# Nanobody substitutions against a DUF1659 domain

The surface covered here is mostly greasy: one face of a helix, the edge of a neighbouring strand, and the loop that joins them, with a few charged residues at the rim. The target is the DUF1659 domain-containing protein from *Philodulcilactobacillus myokoensis*, and the binder is a nanobody. None of this has been tested at the bench; structures and outcomes alike are computed.

Target sequence: MIKRQWNKTNVVYKMAGIKHPNGLKRSFNNVIAEVSDQQLATFGKILETLSDGDKFESATITDNTQVFDVNA

Starting nanobody sequence: QVQLVQSGGGLVQAGGSLRLSCAASVRIYSIPLMGWYRQAPGKQRELVADILSDGGTKYADSGKGRFTISRDNAKNTVYLQMNRLKPEDTAVYYCHAFSFSPDGGPAWGQGTQVTVSS

The predicted pose of the binder on its target:
């Protein structure tokens, strides 16, 4: 039997602003398996609100999932 | 849906200290933001402190220098240490958490009364 196993999902936000013209990366590791695009955008806005002038540019999702055979 | 259970709080004299606790139903290392808001009677709910899973923190000016937010992944709990409490700190304190879940919205704890007597 072929089984798919989610292990982890990481999200990296790129923020930019006058104080970070080349960008600032903020990493949020080991988040839930099924990240919604709307919540990614919402959290980007939250990060803008908590920062001093940074703007949300992008979020990159990295998903680690294994596929293996569990037959005995 | 993340569930948050608060503990701590109560009555304390001015100048005293309290530690509020907030335990989550999922591992807090997977929650990108947790924190505390408070609401005094007749006032809007206001930020007290946030802690992000990348180590970032944000404090409201009203508690800056007196309040410390921290997280303990082993106990799956976020703490708010409140020192040198003033009567103006009297409020219901709410833990909150953000989630990337499709069902959206921040989760809130049940609220904990903090009363600071003069």
């Amino acid at each position: 039997m072929i089984k798919r196993q989610w292990n982890k999902t990481n999200v990296v936000y790129k923020m930019a602003g006058i104080k970070h013209p080349n960008g600032l990366k903020r990493s949020f590791n080991n988040v839930i398996a099924e990240v919604s695009d709307q919540q990614l955008a919402t959290f980007g806005k939250i990060l803008e609100t908590l920062s001093d002038g940074d703007k949300f540019e992008s979020a990159t999702i990295t998903d680690n999932t294994q596929v293996f055979d569990v037959n005995a | 849906q993340v569930q948050l259970v608060q503990s701590g709080g109560g009555l304390v004299q001015a100048g005293g200290s309290l530690r509020l606790s907030c335990a989550a139903s999922v591992r807090i290392y997977s929650i990108p933001l947790m924190g505390w808001y408070r609401q005094a009677p007749g006032k809007q709910r206001e930020l007290v402190a946030d802690i992000l899973s990348d180590g970032g923190t944000k404090y409201a000016d009203s508690g800056k220098g007196r309040f410390t937010i921290s997280r303990d992944n082993a106990k799956n709990t976020v703490y708010l240490q409140m020192n040198r409490l003033k009567p103006e700190d009297t409020a219901v304190y709410y833990c909150h958490a953000f989630s990337f879940s499709p069902d959206g919205g921040p989760a809130w704890g049940q609220g904990t009364q903090v009363t600071v007597s003069s």

Residues are numbered sequentially along each chain, not by an antibody scheme.

On the target, the helix offers Q39, T42, F43, I46 and L50, the strand offers R26 and F28, and the loop runs from N30 to V35. In the starting model, the binder's CDR1 set P32 and L33 against the target's F43. Its CDR2 placed L52 on F28, F43 and L50, K58 on L50, and D54 in a salt bridge with R26. CDR3 did the most: F98 lay along the helix, while F100 reached into the loop and touched V31, I32, V35, L40 and F43.

Each trial altered the working design, meaning the best design so far. A variant predicted to be better replaced it; any other was set aside.

## Trial 1: L52H/F98L

The L52H/F98L variant was scored against the working design, and its predicted binding was judged far worse. The starting L52 packed on the target's F28, F43 and L50, and F98 on Q39, T42, F43 and I46. The model could not place the variant dependably, so its new contacts are unknown. One plausible reason is that histidine, more polar than leucine, suited the greasy F28–L50 patch poorly, but F98L changed at the same time.

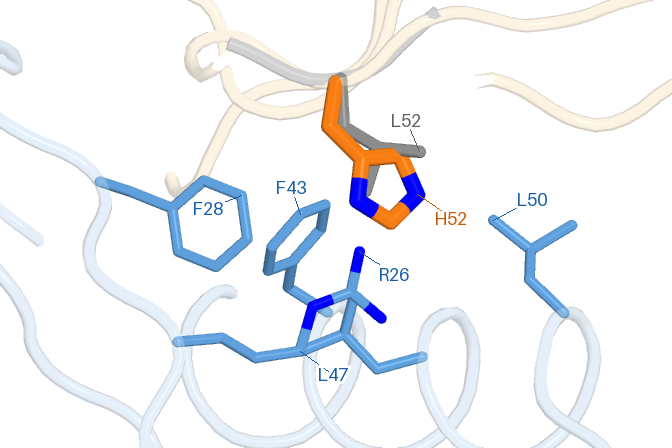
L52H laid onto the earlier design's pose, near target residues R26, F28, F43, L47 and L50; the old side chain is gray, the new one orange and the target's residues blue. Throughout, dashed lines are the polar contacts of just the one model drawn; only those that persist from model to model count as bonds in the text.

## Trial 2: P32K/F98H/F100W

For P32K/F98H/F100W, the predicted affinity went down, and by a large margin. P32 had sat on the target's F28 and F43, F98 on the helix, and F100 in the loop pocket, where its backbone also paired with that of S36. No trustworthy pose came back for the variant. Lysine and histidine probably brought unwelcome polarity to greasy surroundings, though the share owed to each substitution, F100W included, is unresolved.

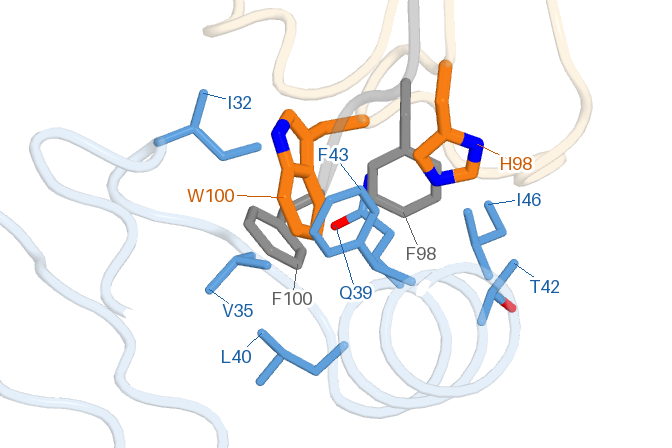
F100W and F98H near target residues I32, V35, Q39, L40, T42, F43 and I46.

## Trial 3: D54V/S99T/P102H

Introduced into the binder, D54V/S99T/P102H gave a predicted affinity that was compromised, plainly though not drastically. V54 still packed on the target's F28 but lost the salt bridge with R26, as an uncharged side chain must. T99 lost the backbone hydrogen bond that S99 had made to Q39, although the backbone of F100 gained one there. H102 gave up P102's packing on S36 for a marginal touch on Q39. K58 gained a side-chain hydrogen bond to the backbone of T49, which evidently did not compensate. The lost charge pairing is a likely contributor, not a proven one.

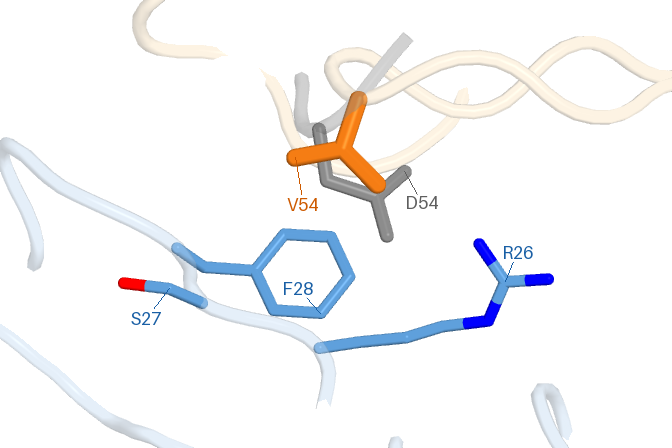
D54V near target residues R26, S27 and F28.

## Trial 4: S99N/F100L

With S99N/F100L adopted, the target was predicted to be held more tightly, so both substitutions entered the working design. L100 gave up F100's contacts with the target's Y13 and I32 but kept V31, V35, Q39, L40 and F43, along with the backbone pairing to S36. N99 kept the backbone hydrogen bond to Q39 and added packing on I32, while the binder's unchanged L33 now reached I46. Leucine is smaller than phenylalanine yet still greasy, which may suit this pocket; the pair was tested only together.

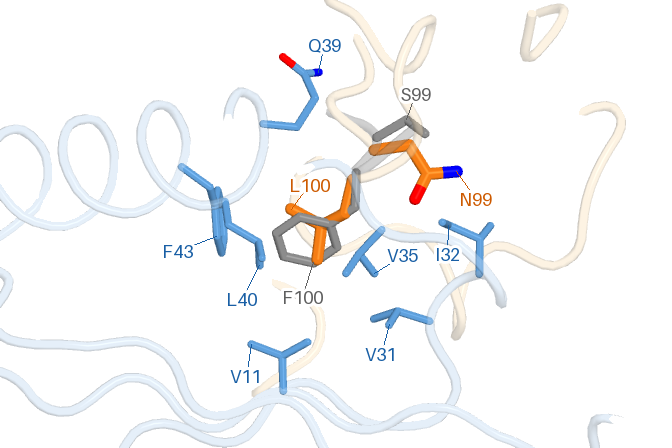
F100L and S99N near target residues V11, V31, I32, V35, Q39, L40 and F43.

## Trial 5: S30T/L33Q/N99A/P102R

S30T/L33Q/N99A/P102R was tried next, and modelled binding to the target dropped sharply. Q33 kept only glancing contact with the target's F43 and I46, where L33 had packed. A99 lost N99's contacts with I32 and Q39, T30 moved from V31 to I32, and R102 exchanged S36 for E34. Elsewhere, L52 came away from F28 and F43. Polar glutamine against a greasy helix face is a reasonable suspect, but four substitutions arrived at once.

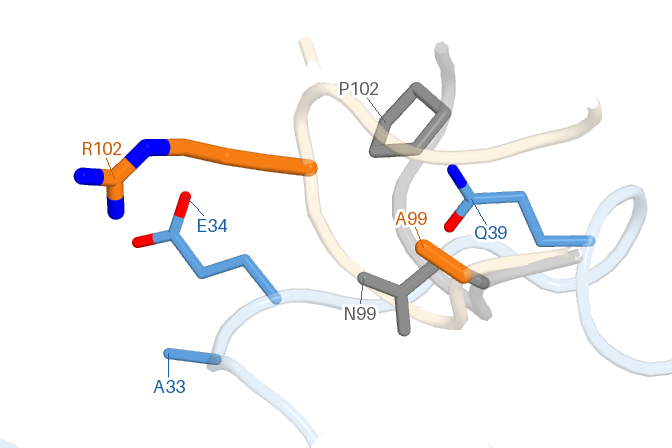
P102R and N99A, with the old binder laid onto the new pose, near target residues A33, E34 and Q39.

## Trial 6: S30L/D54N/F98E/L100I

Here is what S30L/D54N/F98E/L100I was predicted to do to this binder: lower its affinity greatly. In the working design, S30 packed on the target's V31, D54 paired with R26, F98 covered the helix, and L100 filled the loop pocket. The variant's pose was too uncertain to read. F98E would put a negative charge where an aromatic ring had met F43 and I46, a probable liability, though its effect was not isolated.

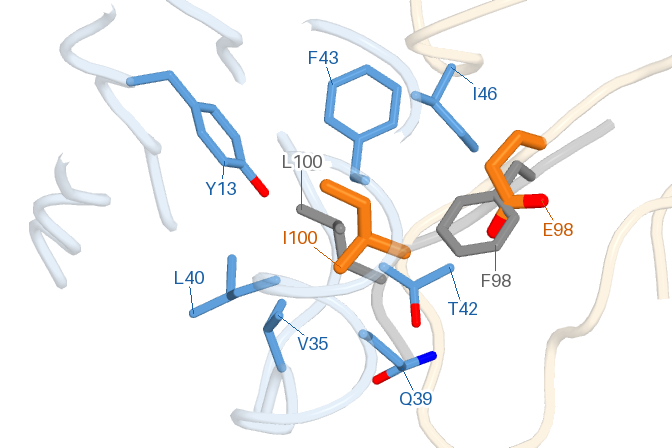
L100I and F98E near target residues Y13, V35, Q39, L40, T42, F43 and I46.

## Trial 7: L33Y/L52Q/L100P/G104T

The L33Y/L52Q/L100P/G104T variant was compared with the working design and its binding predicted to be far worse. Three of the replaced residues were leucines packed on the target: L33 on F43 and I46, L52 on F28, F43 and L50, and L100 on V31, V35, L40 and F43. G104 had only grazed Q39. Without a reliable pose, the new contacts stay unknown. Swapping L52 for polar glutamine likely cost greasy contact, but the blame cannot be divided.

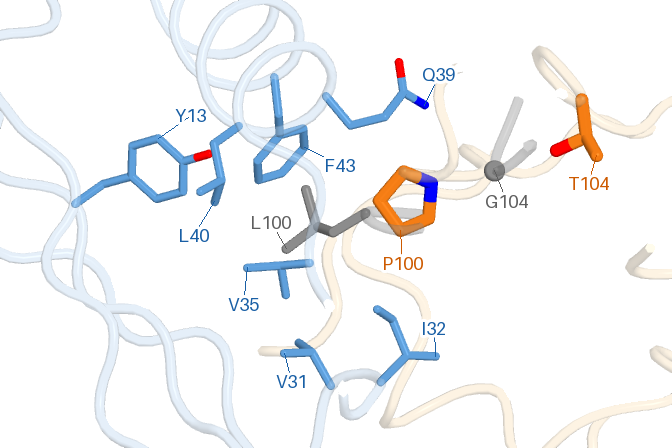
L100P and G104T, laid onto the earlier design's pose, near target residues Y13, V31, I32, V35, Q39, L40 and F43.

## Trial 8: L52F/L100Y/S101L/G105Y

For L52F/L100Y/S101L/G105Y, the predicted affinity was down, a plain loss rather than a collapse. F52 kept all of L52's contacts and added the target's L47. Y100 gained I32 but lost L40, and its backbone bonded to Q39 instead of S36. L101 no longer packed on I32, and Y105 lost a faint touch on Q39. Nearby, L33 lost I46, and N99 lost its backbone bond to Q39. The bulkier side chains may have disturbed their neighbours, but the contacts do not settle it.

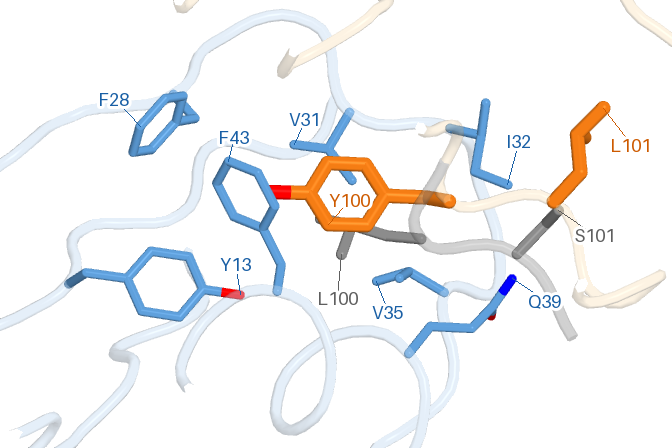
L100Y and S101L near target residues Y13, F28, V31, I32, V35, Q39 and F43.

## Trial 9: L52W/S53W/D54E/G104S

Introduced together, L52W/S53W/D54E/G104S gave a predicted affinity that was severely compromised. L52 had packed on the target's F28, F43 and L50, D54 had bridged to R26, and S53 and G104 had made only slight contact. The model offered no settled arrangement for the variant. Glutamate keeps the negative charge of D54, so charge loss is not the explanation; two bulky tryptophans side by side may have been hard to accommodate.

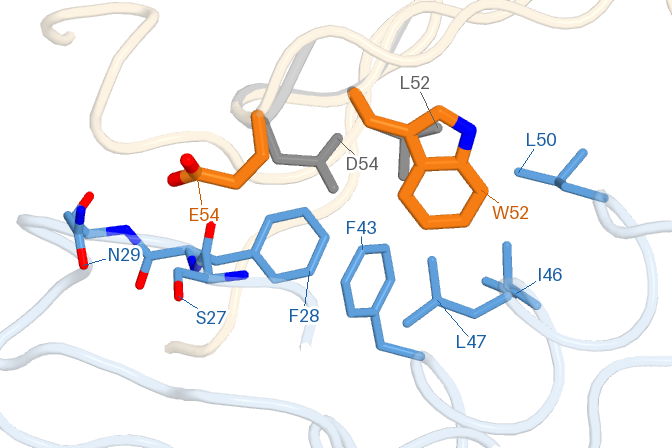
L52W and D54E, laid onto the earlier design's pose, near target residues S27, F28, N29, F43, I46, L47 and L50.

## Trial 10: S30R/L52T

With S30R/L52T in place, the target was predicted to be held much more weakly. S30 had packed on the target's V31, and L52 on F28, F43 and L50. How the variant would sit could not be modelled with confidence. Threonine is smaller and more polar than leucine, so it probably covered this greasy patch less well, but S30R may have contributed.

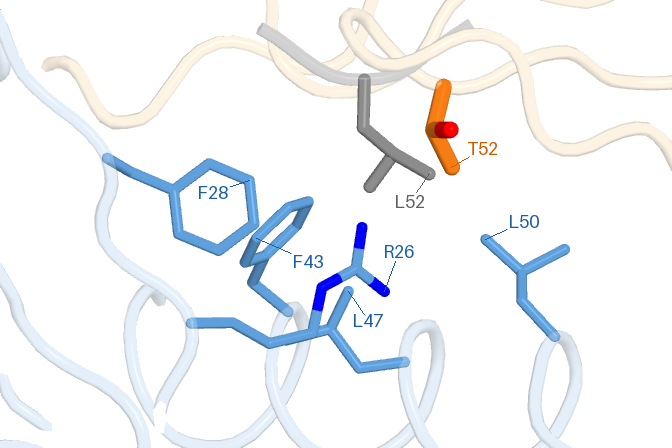
L52T near target residues R26, F28, F43, L47 and L50.

## Trial 11: S30T/S53T/N99A

S30T/S53T/N99A was tried, and modelled binding to the target rose, so all three were carried forward. The direct contacts do not explain why. T30 touched the target's N30 and V31 only lightly, T53 grazed F28 just as S53 had, and A99 lost the packing on I32 while keeping the backbone bond to Q39. The gains lay elsewhere: L100 reached V11, and the backbone of G105 bonded to Q39. S30T and N99A had also been present in trial 5, so that pair need not be harmful.

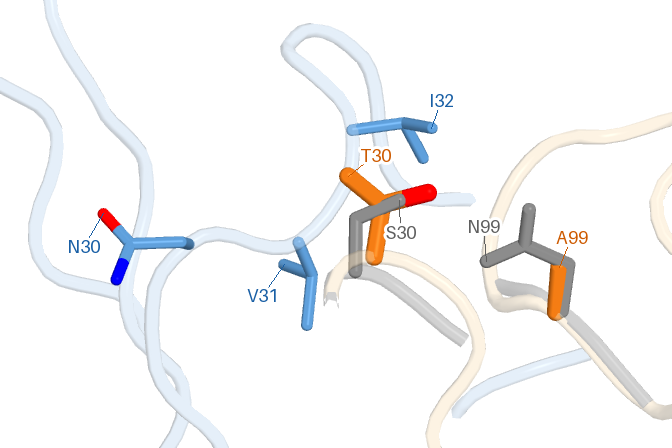
S30T and N99A near target residues N30, V31 and I32.

## Trial 12: L33M/S101G/P102R/D103G

Here is what L33M/S101G/P102R/D103G was predicted to do: raise affinity, and the working design took on all four. M33 kept L33's packing on the target's F43 and I46. G101 traded packing on I32 for a backbone bond to Q39. R102 formed a salt bridge with E34 and paired its backbone with that of A33, while L100's backbone pairing moved from S36 to I32. Position 103 made no steady contact either way. Positive arginine opposite negative E34 is the clearest likely benefit, though it was not tested alone.

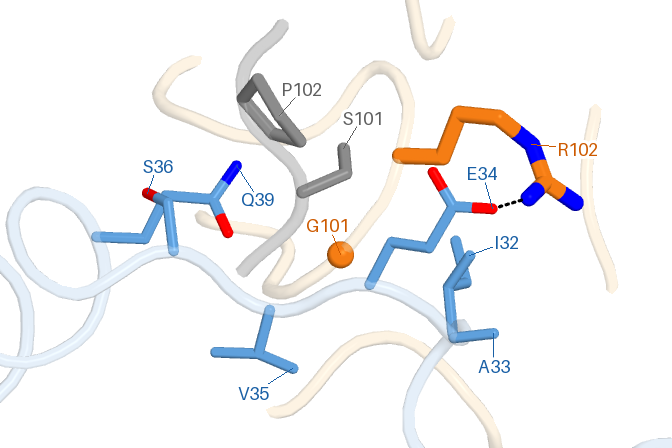
S101G and P102R near target residues I32, A33, E34, V35, S36 and Q39.

## Trial 13: T53D/D54N/L100F/G105L

The T53D/D54N/L100F/G105L variant was set against the working design, and its binding was predicted to be far worse. D54 had held the target's R26, L100 had packed on V11, V31, V35, Q39 and F43, and T53 and G105 had made slight contact. The variant had no dependable pose. Neutral asparagine cannot replace the charge pairing with R26, which may be part of the loss. L100F restored the starting residue, but in an altered loop and in mixed company.

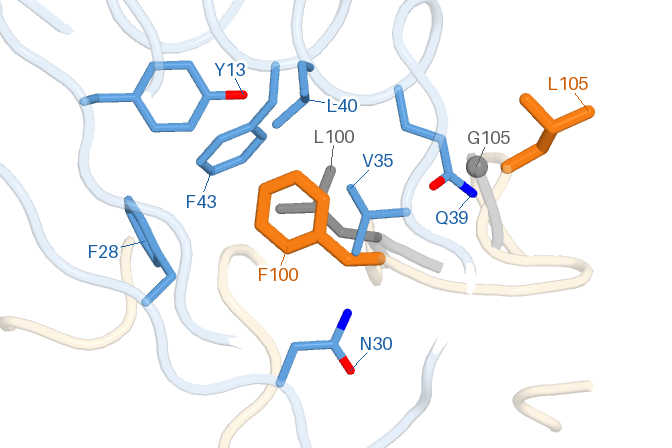
L100F and G105L near target residues Y13, F28, N30, V35, Q39, L40 and F43.

## Trial 14: P32A/K58T/P106A

For P32A/K58T/P106A, the predicted affinity fell a long way. A32 kept contact with the target's F43 but lost P32's packing on F28 and V31, as might be expected of a smaller side chain. T58 still packed on L50, and position 106 touched nothing before or after. The contacts point towards P32A, yet they seem too modest to account for so large a drop.

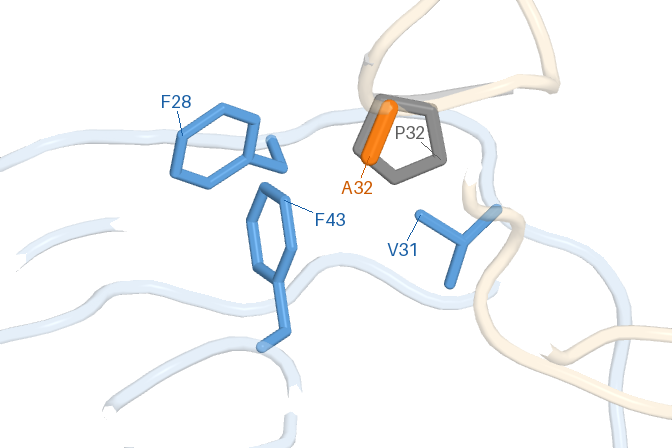
P32A near target residues F28, V31 and F43.

## Trial 15: T53D/L100E/R102D

Introduced into the binder, T53D/L100E/R102D gave a predicted affinity that was badly compromised. L100 had filled a greasy pocket, and R102 had bridged to the target's E34. No firm pose emerged for the variant. The likely reason is charge: E100 would put an acid among greasy residues, and D102 would set one near another acid. The separate costs, including that of T53D, are unknown.

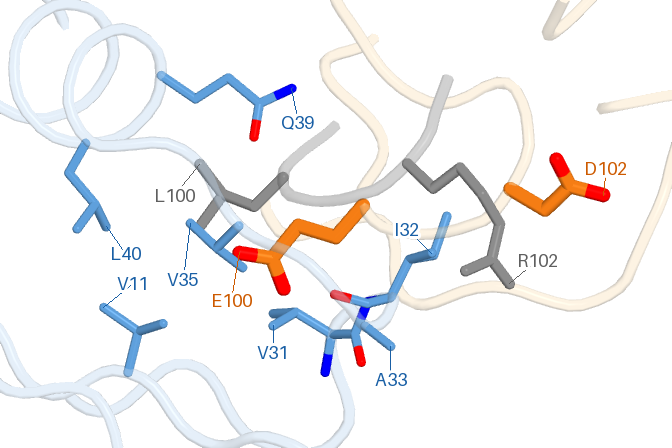
L100E and R102D, laid onto the earlier design's pose, near target residues V11, V31, I32, A33, V35, Q39 and L40.

## Trial 16: M33A/D54N/K58I

With M33A/D54N/K58I adopted, the target was predicted to be held far more weakly. A33 still met the target's F43 but no longer reached I46. N54 kept its packing on F28 and lost the salt bridge with R26, while I58 packed on L50 as K58 had. The shorter side chain at 33 and the missing charge at 54 are both plausible causes, and the trial does not separate them.

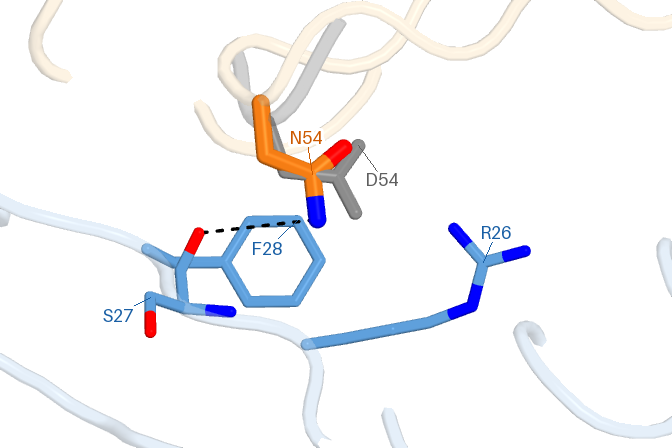
D54N near target residues R26, S27 and F28.

## The final design

The best design overall was the one reached in trial 12, predicted to bind far better than the start. It carries S30T, L33M, S53T, S99A, F100L, S101G, P102R and D103G.

Final nanobody sequence: QVQLVQSGGGLVQAGGSLRLSCAASVRIYTIPMMGWYRQAPGKQRELVADILTDGGTKYADSGKGRFTISRDNAKNTVYLQMNRLKPEDTAVYYCHAFALGRGGGPAWGQGTQVTVSS

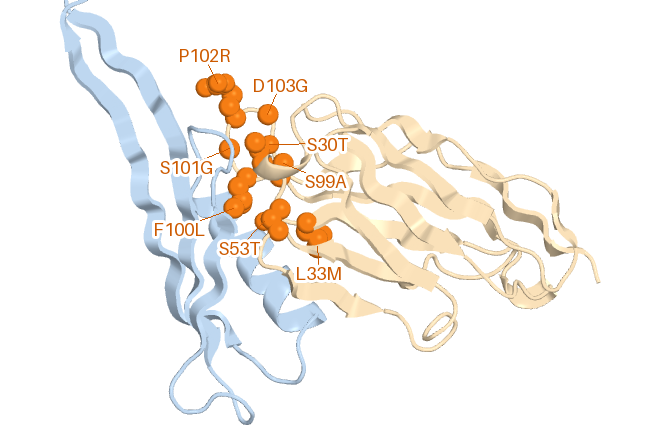
The whole final complex, with the target pale blue, the binder pale orange and the side chains that differ from the start shown as orange spheres.

## What this target wants from a binder

The predictions favor a greasy core with charges placed at its rim. At binder position 100, leucine is the preferred fit for the pocket lined by the target's V11, V31, V35 and F43; variants with isoleucine, proline, tyrosine, phenylalanine or glutamate there all fell back, though always alongside other changes. Position 52 also favors leucine, against F28 and L50: histidine, glutamine, threonine, phenylalanine and tryptophan each appeared only in losing variants. Position 98 favors phenylalanine along T42, F43 and I46, and position 33 a long, greasy side chain such as leucine or methionine. Proline at 32 looks worth keeping.

At the rim, the predictions favor aspartate at 54, facing R26, and arginine at 102, facing E34. Arginine also appeared in the failed trial 5, so it does not rescue a poor combination. Lysine at 58 is best left alone, although its replacements kept their contact with L50 and the reason is unclear. Small residues at 99 and 101 were compatible with the best design, where the backbone of G101 bonds to Q39.

What to avoid, on these predictions, is polarity or charge in the greasy core, loss of the charge at 54, and an acid at 102 near E34. Because every trial combined substitutions, these are preferences to test one at a time, not settled rules.